# Designing a minibinder against a ferric uptake regulation protein

A surface rich in arginine, lysine and hydroxyl groups poses a chemical problem: water already satisfies it well, so a binder must replace whatever water it displaces. Such was the site on this target, the ferric uptake regulation protein of Bacteroides sp. CAG:927. All structures and binding effects here were computed, and experiments might show otherwise.

Target sequence: MHIINKHDRIISMLTAAGIRLSHQRMAILQYLLDHNTHPTVADIYDHLHPEFPTLSRTTVYNTLKLLVESGAVTQLDIDTESAHYDADLSPHAHFLCRCCRRVFDVPLPSHPLEVPQGFTTDSVSISYHGLCPSCAKDTLLN

Starting minibinder sequence: SNEEFAKNMDAYMDAALKFVKKKKREKGEKVEDDDDATDAIVDAGMKAAEKGKFGGDMDKMKKFLEEAVAKQ

Predicted starting complex, target first:
Amino acid sequence: MHIINKHDRIISMLTAAGIRLSHQRMAILQYLLDHNTHPTVADIYDHLHPEFPTLSRTTVYNTLKLLVESGAVTQLDIDTESAHYDADLSPHAHFLCRCCRRVFDVPLPSHPLEVPQGFTTDSVSISYHGLCPSCAKDTLLN
Amino acid sequence: SNEEFAKNMDAYMDAALKFVKKKKREKGEKVEDDDDATDAIVDAGMKAAEKGKFGGDMDKMKKFLEEAVAKQ
């Protein structure tokens, strides 16, 4: 059994999405695979720009858009102010804190959500809005 | 407004990408989905918008982008 390293996985994902390989585009996807922080375009750009001074926010956005269209990355629209991106395709839900604007992974409900007979479900997305534990504590202290 | 632009940067960027690709194709250019030249033109427009050049007016940004496409 051959173990596919993350570099080869990145190449495969970009190629399957029809994205030309470049060091910048590989670094964008690498960041997503290395971090489960649900970054925005700005987060990824700010992290990579020191290493890639010619990198634009536009290239980050366009690369992420193509990865989403290919199904390699999920765009989370839970935050109306900014899109967040998630390379973890395993089933889970998300929680947006309205105070700190962080997005957290949370488990799916323990019971399956029912869909009426005759519907064909392609995907399910579950999103929670509220306060994370840290912000809830700070709100009570204020 | 500049505040609306800042809150909706992704939407402005997406609209700008579509517009620049359309204008380049109208000139007879073959434009790939991951075209670096297109990204550079859009980035210039987004930087100008961040500096307040367009006041959040997408039509002013499109005019800037169209001129940039014409000059390449």

The binder's helix 1 initially lay across the target's Arg57, Thr58, Tyr61 and Asn62. A loop reached the target's Arg20 and Arg25, and helix 2 ran from that Arg25 to Ser56 and Arg57. Each design added one mutation to the incumbent, the best binder so far.

## K21H

The K21H variant was predicted to bind less tightly than the incumbent, which stayed. Lys21, in helix 1, had only grazed the target's Asn62, and histidine made no lasting contact. So faint a contact hardly explained the loss.

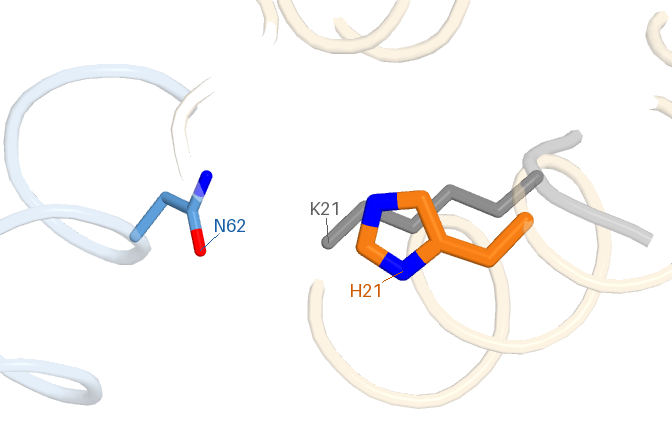
K21H beside the target's Asn62, with the old side chain gray, the new one orange and target residues blue. In every panel, a dashed line is a polar contact in that particular model; some don't hold up in repeat predictions, and the text doesn't count them.

## D36E

After D36E, the predicted affinity was higher, and this design became the incumbent. Asp36, in helix 2, had formed a salt bridge with the target's Arg25. Glutamate kept it and also packed against that arginine, probably thanks to its extra methylene. The binder's Asp34 gained a salt bridge to Arg25 too.

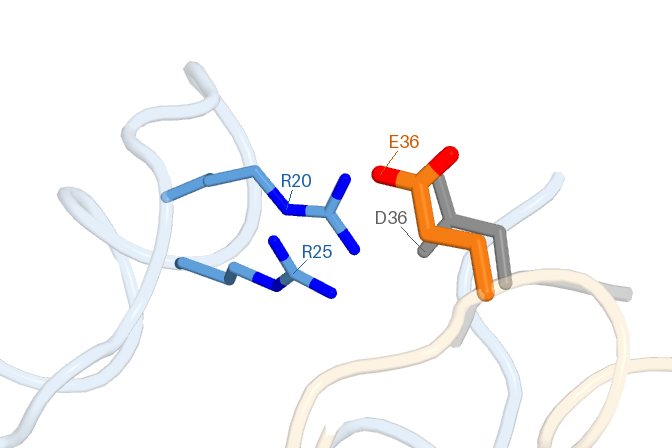
D36E with the target's Arg20 and Arg25.

## M13T

With M13T in place, modelled binding was stronger, and the mutation was carried forward. Met13, in helix 1, had rested on the target's Arg57, Thr58 and Tyr61. Threonine retained Thr58 and Tyr61, while the binder's Met9 took over Arg57. The smaller residue may have let the helix settle better.

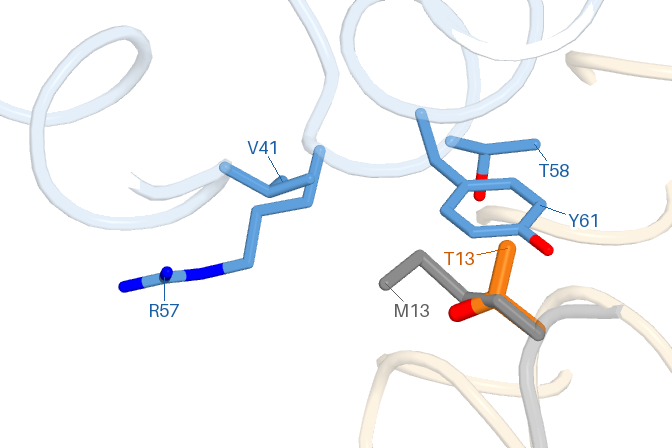
M13T with the target's Val41, Arg57, Thr58 and Tyr61.

## D43T

Predicted binding suffered badly with D43T. Asp43, in helix 2, had packed against the target's Ser56. Threonine did likewise and added hydrogen bonds to Ser56 and Thr58. However, the binder's Glu36 stopped packing on the target's Arg25, and its Asp39 lost a hydrogen bond to Thr59. Local gains apparently came at the expense of the rest of the helix.

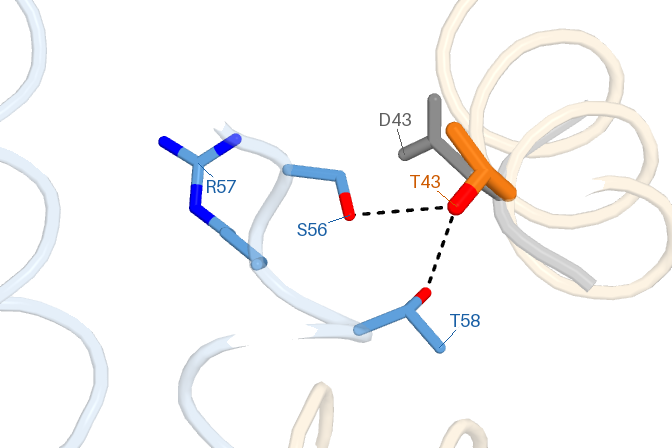
D43T with the target's Ser56, Arg57 and Thr58.

## L17A

Given L17A, the target was expected to find the binder a much looser partner. Leu17, in helix 1, had covered the target's Thr58, Tyr61 and Asn62. With alanine, the binder could not be placed reliably, perhaps because a methyl group left that surface uncovered.

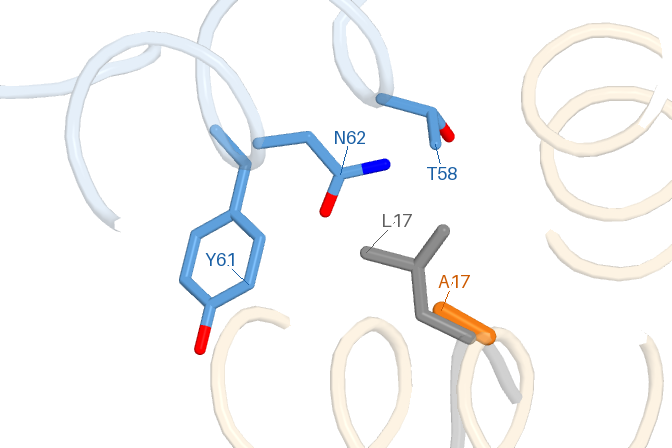
L17A with the target's Thr58, Tyr61 and Asn62.

## V42P

The V42P variant was computed to bind far less tightly than the incumbent. Val42 had leaned on the target's Thr58, but proline yielded no trustworthy complex. Lacking an amide hydrogen, proline may have distorted helix 2.

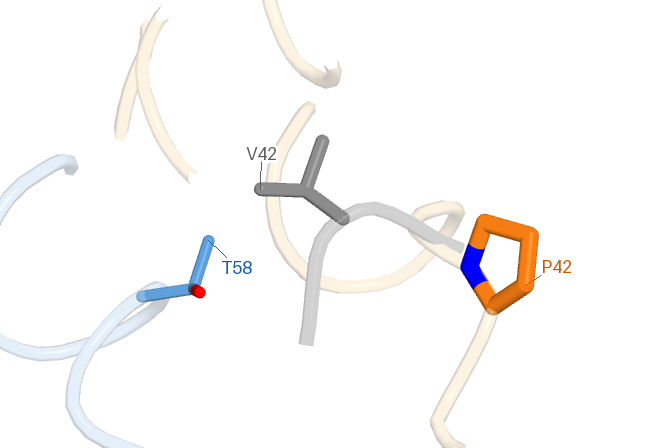
V42P laid onto the earlier design's pose, beside the target's Thr58.

## D10Q

After D10Q, the modelled affinity was much lower. Asp10, in helix 1, had packed against the target's Val41 and Tyr61, whereas glutamine kept only Tyr61. The binder's Met9 also left the target's Arg57, and its Thr13 left Thr58, suggesting that the longer side chain displaced the helix.

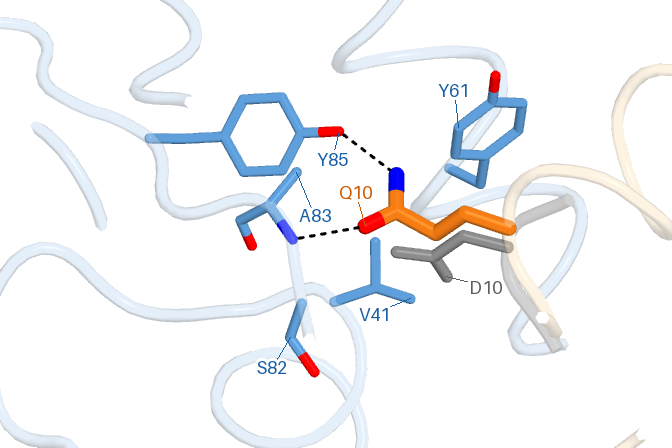
D10Q with the target's Val41, Tyr61, Ser82, Ala83 and Tyr85.

## T13F

With T13F in place, predicted binding was far weaker. Phenylalanine kept threonine's contacts with the target's Thr58 and Tyr61 and added Arg57. New polar contacts appeared elsewhere, including a salt bridge from the binder's Glu50 to that arginine. Yet the binder's Met9 lost Arg57, and its Asp14 lost the hydrogen bond to Tyr61. The ring was probably too bulky.

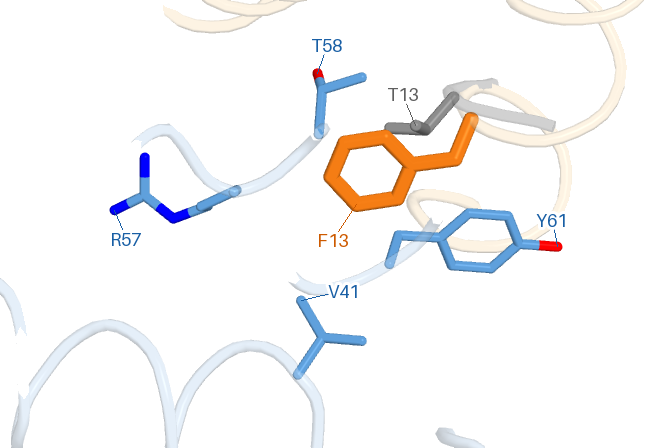
T13F with the target's Val41, Arg57, Thr58 and Tyr61.

## L17K

Computed binding fell sharply with L17K. Leucine's packing on the target's Thr58, Tyr61 and Asn62 gave way to an uncertain arrangement of the two chains. Since alanine had also fared poorly, the position seemed to need both bulk and nonpolar character.

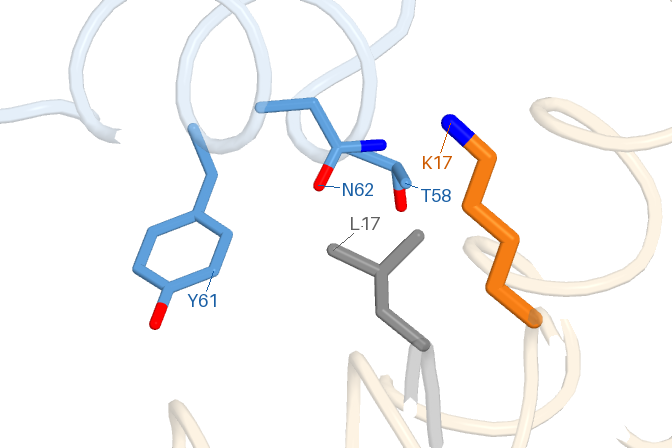
L17K with the target's Thr58, Tyr61 and Asn62.

## T13L

T13L was predicted to make the binder a looser partner. Leucine touched the target's Thr58 and Tyr61 just as threonine had, and the binder's Glu50 gained a salt bridge to Arg57. These contacts did not explain the decline, but threonine had now outperformed methionine, phenylalanine and leucine, suggesting limited room.

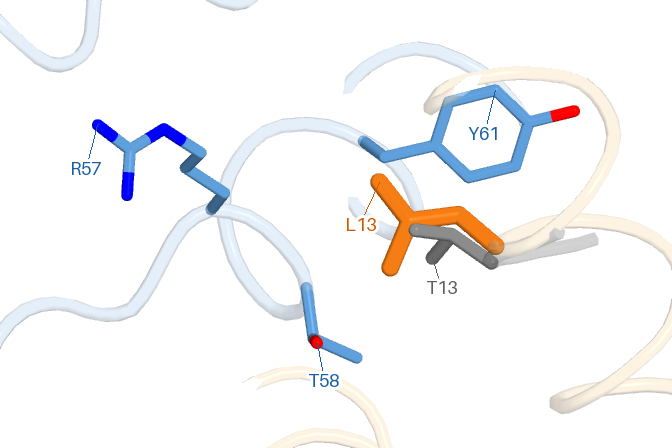
T13L with the target's Arg57, Thr58 and Tyr61.

## K18H

The K18H variant was expected to bind much less tightly than the incumbent. Lys18, in helix 1, had sat near the like charge of the target's Lys65. Histidine might have eased that repulsion, yet no dependable complex emerged, and the contacts did not reveal why.

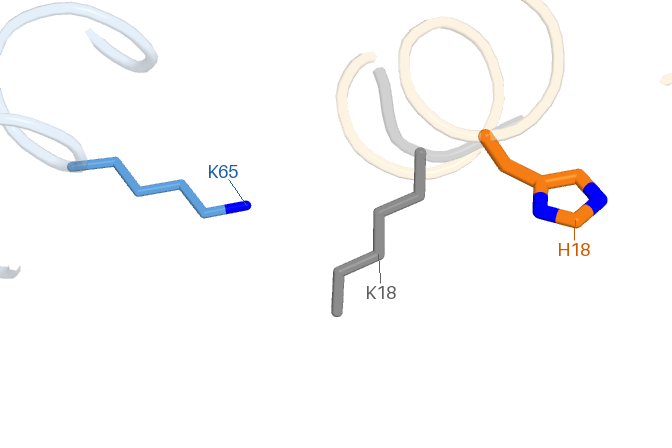
K18H laid onto the earlier design's pose, near the target's Lys65.

## D10E

After D10E, the computed affinity was far lower. Where aspartate had packed against the target's Val41 and Tyr61, glutamate merely brushed them and Ala83, and the binder's Met9 again lost Arg57. Because the charge was preserved, extra length was the likely problem, as with glutamine.

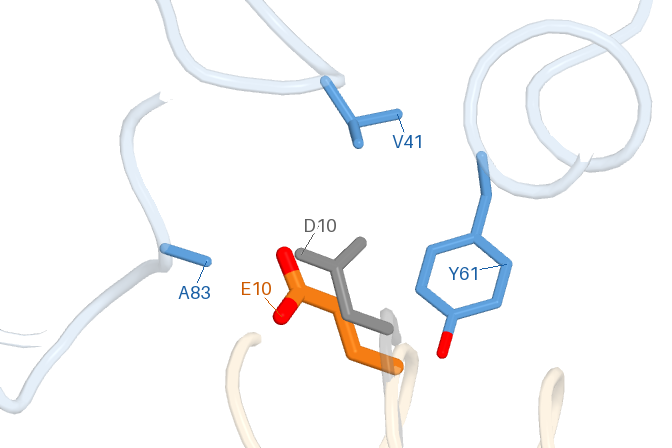
D10E with the target's Val41, Tyr61 and Ala83.

## D39T

With D39T in place, modelled binding was weaker. Asp39, in helix 2, had packed on the target's Thr58 and hydrogen-bonded to Thr59 and Asn62. Threonine touched Thr58 and Thr59 but made neither bond. Although the binder's Glu50 gained a salt bridge to the target's Arg57, its Asp34 and Glu36 lost contacts with Arg25. The carboxylate had probably helped hold this region together.

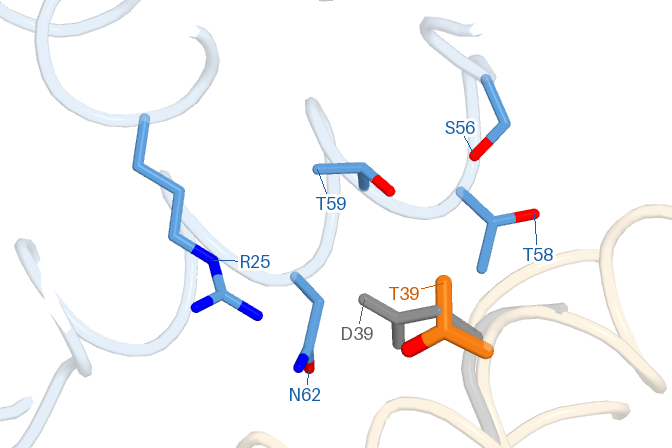
D39T with the target's Arg25, Ser56, Thr58, Thr59 and Asn62.

## D33Y

Predicted binding deteriorated greatly with D33Y. Like aspartate, tyrosine at this loop position packed on the target's Leu66 and hydrogen-bonded to Asn62 through its backbone. The unchanged contacts gave no explanation, though losing a negative charge near a basic surface may have mattered.

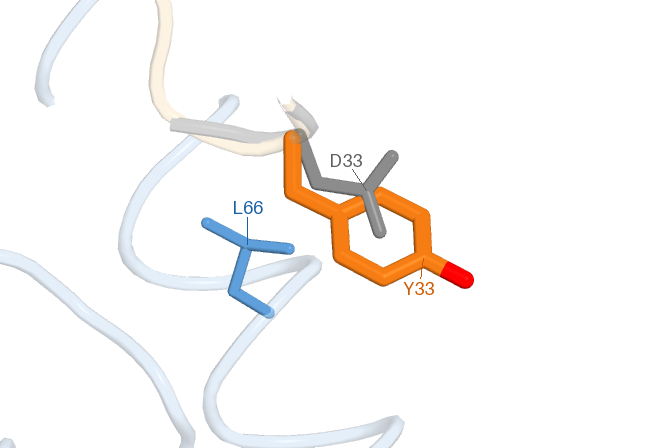
D33Y with the target's Leu66.

## D34N

D34N was computed to give the target a far looser partner. Asp34, in the loop, had packed on the target's Ile19 and Arg20, hydrogen-bonded to the Arg20 backbone, and held Arg25 through a salt bridge and a backbone hydrogen bond. Asparagine retained only Ile19. With size nearly unchanged, the missing charge was the probable cause.

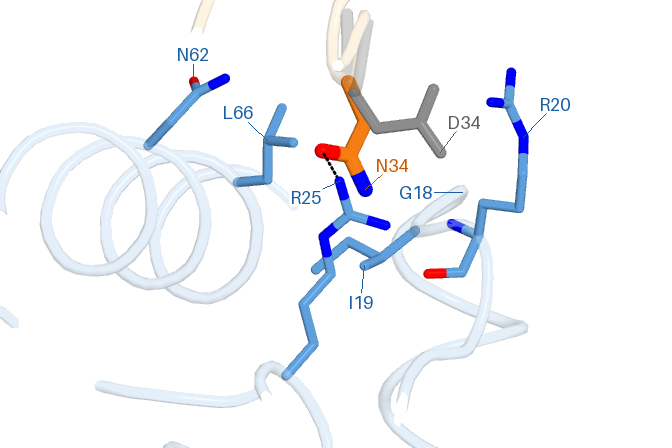
D34N with the target's Gly18, Ile19, Arg20, Arg25, Asn62 and Leu66.

## K7R

The K7R variant was predicted to bind about as tightly as the incumbent and was not adopted. Lys7, in helix 1, had skimmed the target's Glu81. Arginine packed against it without forming a salt bridge, which apparently added little.

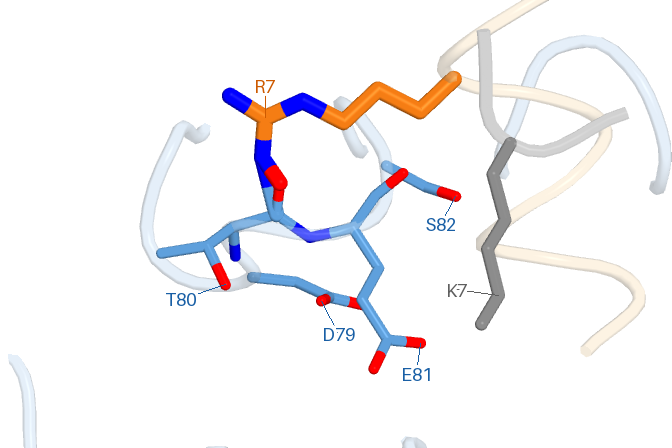
K7R with the target's Asp79, Thr80, Glu81 and Ser82.

## D39E

After D39E, the predicted affinity was higher, making this design the incumbent. Glutamate preserved aspartate's hydrogen bonds to the target's Thr59 and Asn62 and extended its packing from Thr58 to both of those residues. This fuller fit seemed to outweigh the loss of packing between the binder's Asp34 and the target's Arg20.

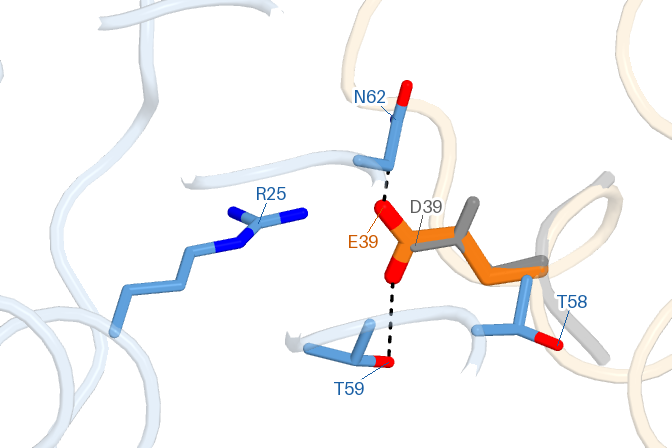
D39E with the target's Arg25, Thr58, Thr59 and Asn62.

## E39N

With E39N in place, computed binding was much weaker. Asparagine touched only the target's Thr58, giving up the bonds to Thr59 and Asn62. The binder's Asp34 gained contact with the target's Leu66 but lost its salt bridge to Arg20 and backbone hydrogen bond to Arg25. As with threonine, removing the carboxylate appeared to unsettle the loop.

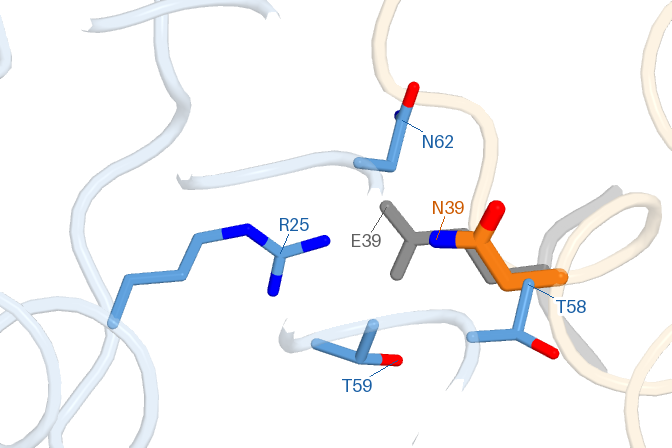
E39N with the target's Arg25, Thr58, Thr59 and Asn62.

## What this target wants from a binder

The best design carried M13T/D36E/D39E. It was predicted to bind far better than the starting binder, with a confidently modelled interface.

Final sequence: SNEEFAKNMDAYTDAALKFVKKKKREKGEKVEDDDEATEAIVDAGMKAAEKGKFGGDMDKMKKFLEEAVAKQ

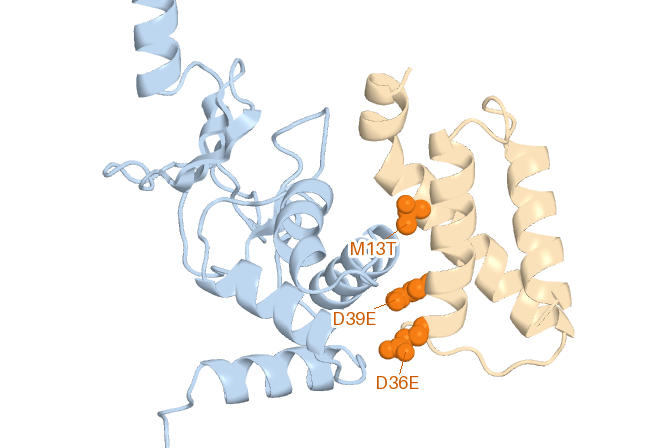
The final complex, with the target pale blue, the binder pale orange and side chains that differ from the start as orange spheres.

On helix 1, the predictions favored a close fit around the target's Thr58 and Tyr61: short aspartate at binder position 10, compact threonine at 13 and nonpolar leucine at 17. The binder's Asp14, never varied, bonded to the target's Tyr61 and Lys65.

In the loop and helix 2, they favored carboxylates. The binder's Asp34 and Glu36 engaged the target's Arg25, Asp34 also held Arg20, and Glu39 bridged Thr59 and Asn62. The binder's Asp33, Val42 and Asp43 were each preferred to the one alternative tried.

The predictions argued against neutralizing these acids, lengthening position 10, enlarging 13, shrinking or charging 17, and placing proline at 42 or histidine at 18 or 21. Extra contacts helped only when the surrounding interface stayed largely intact.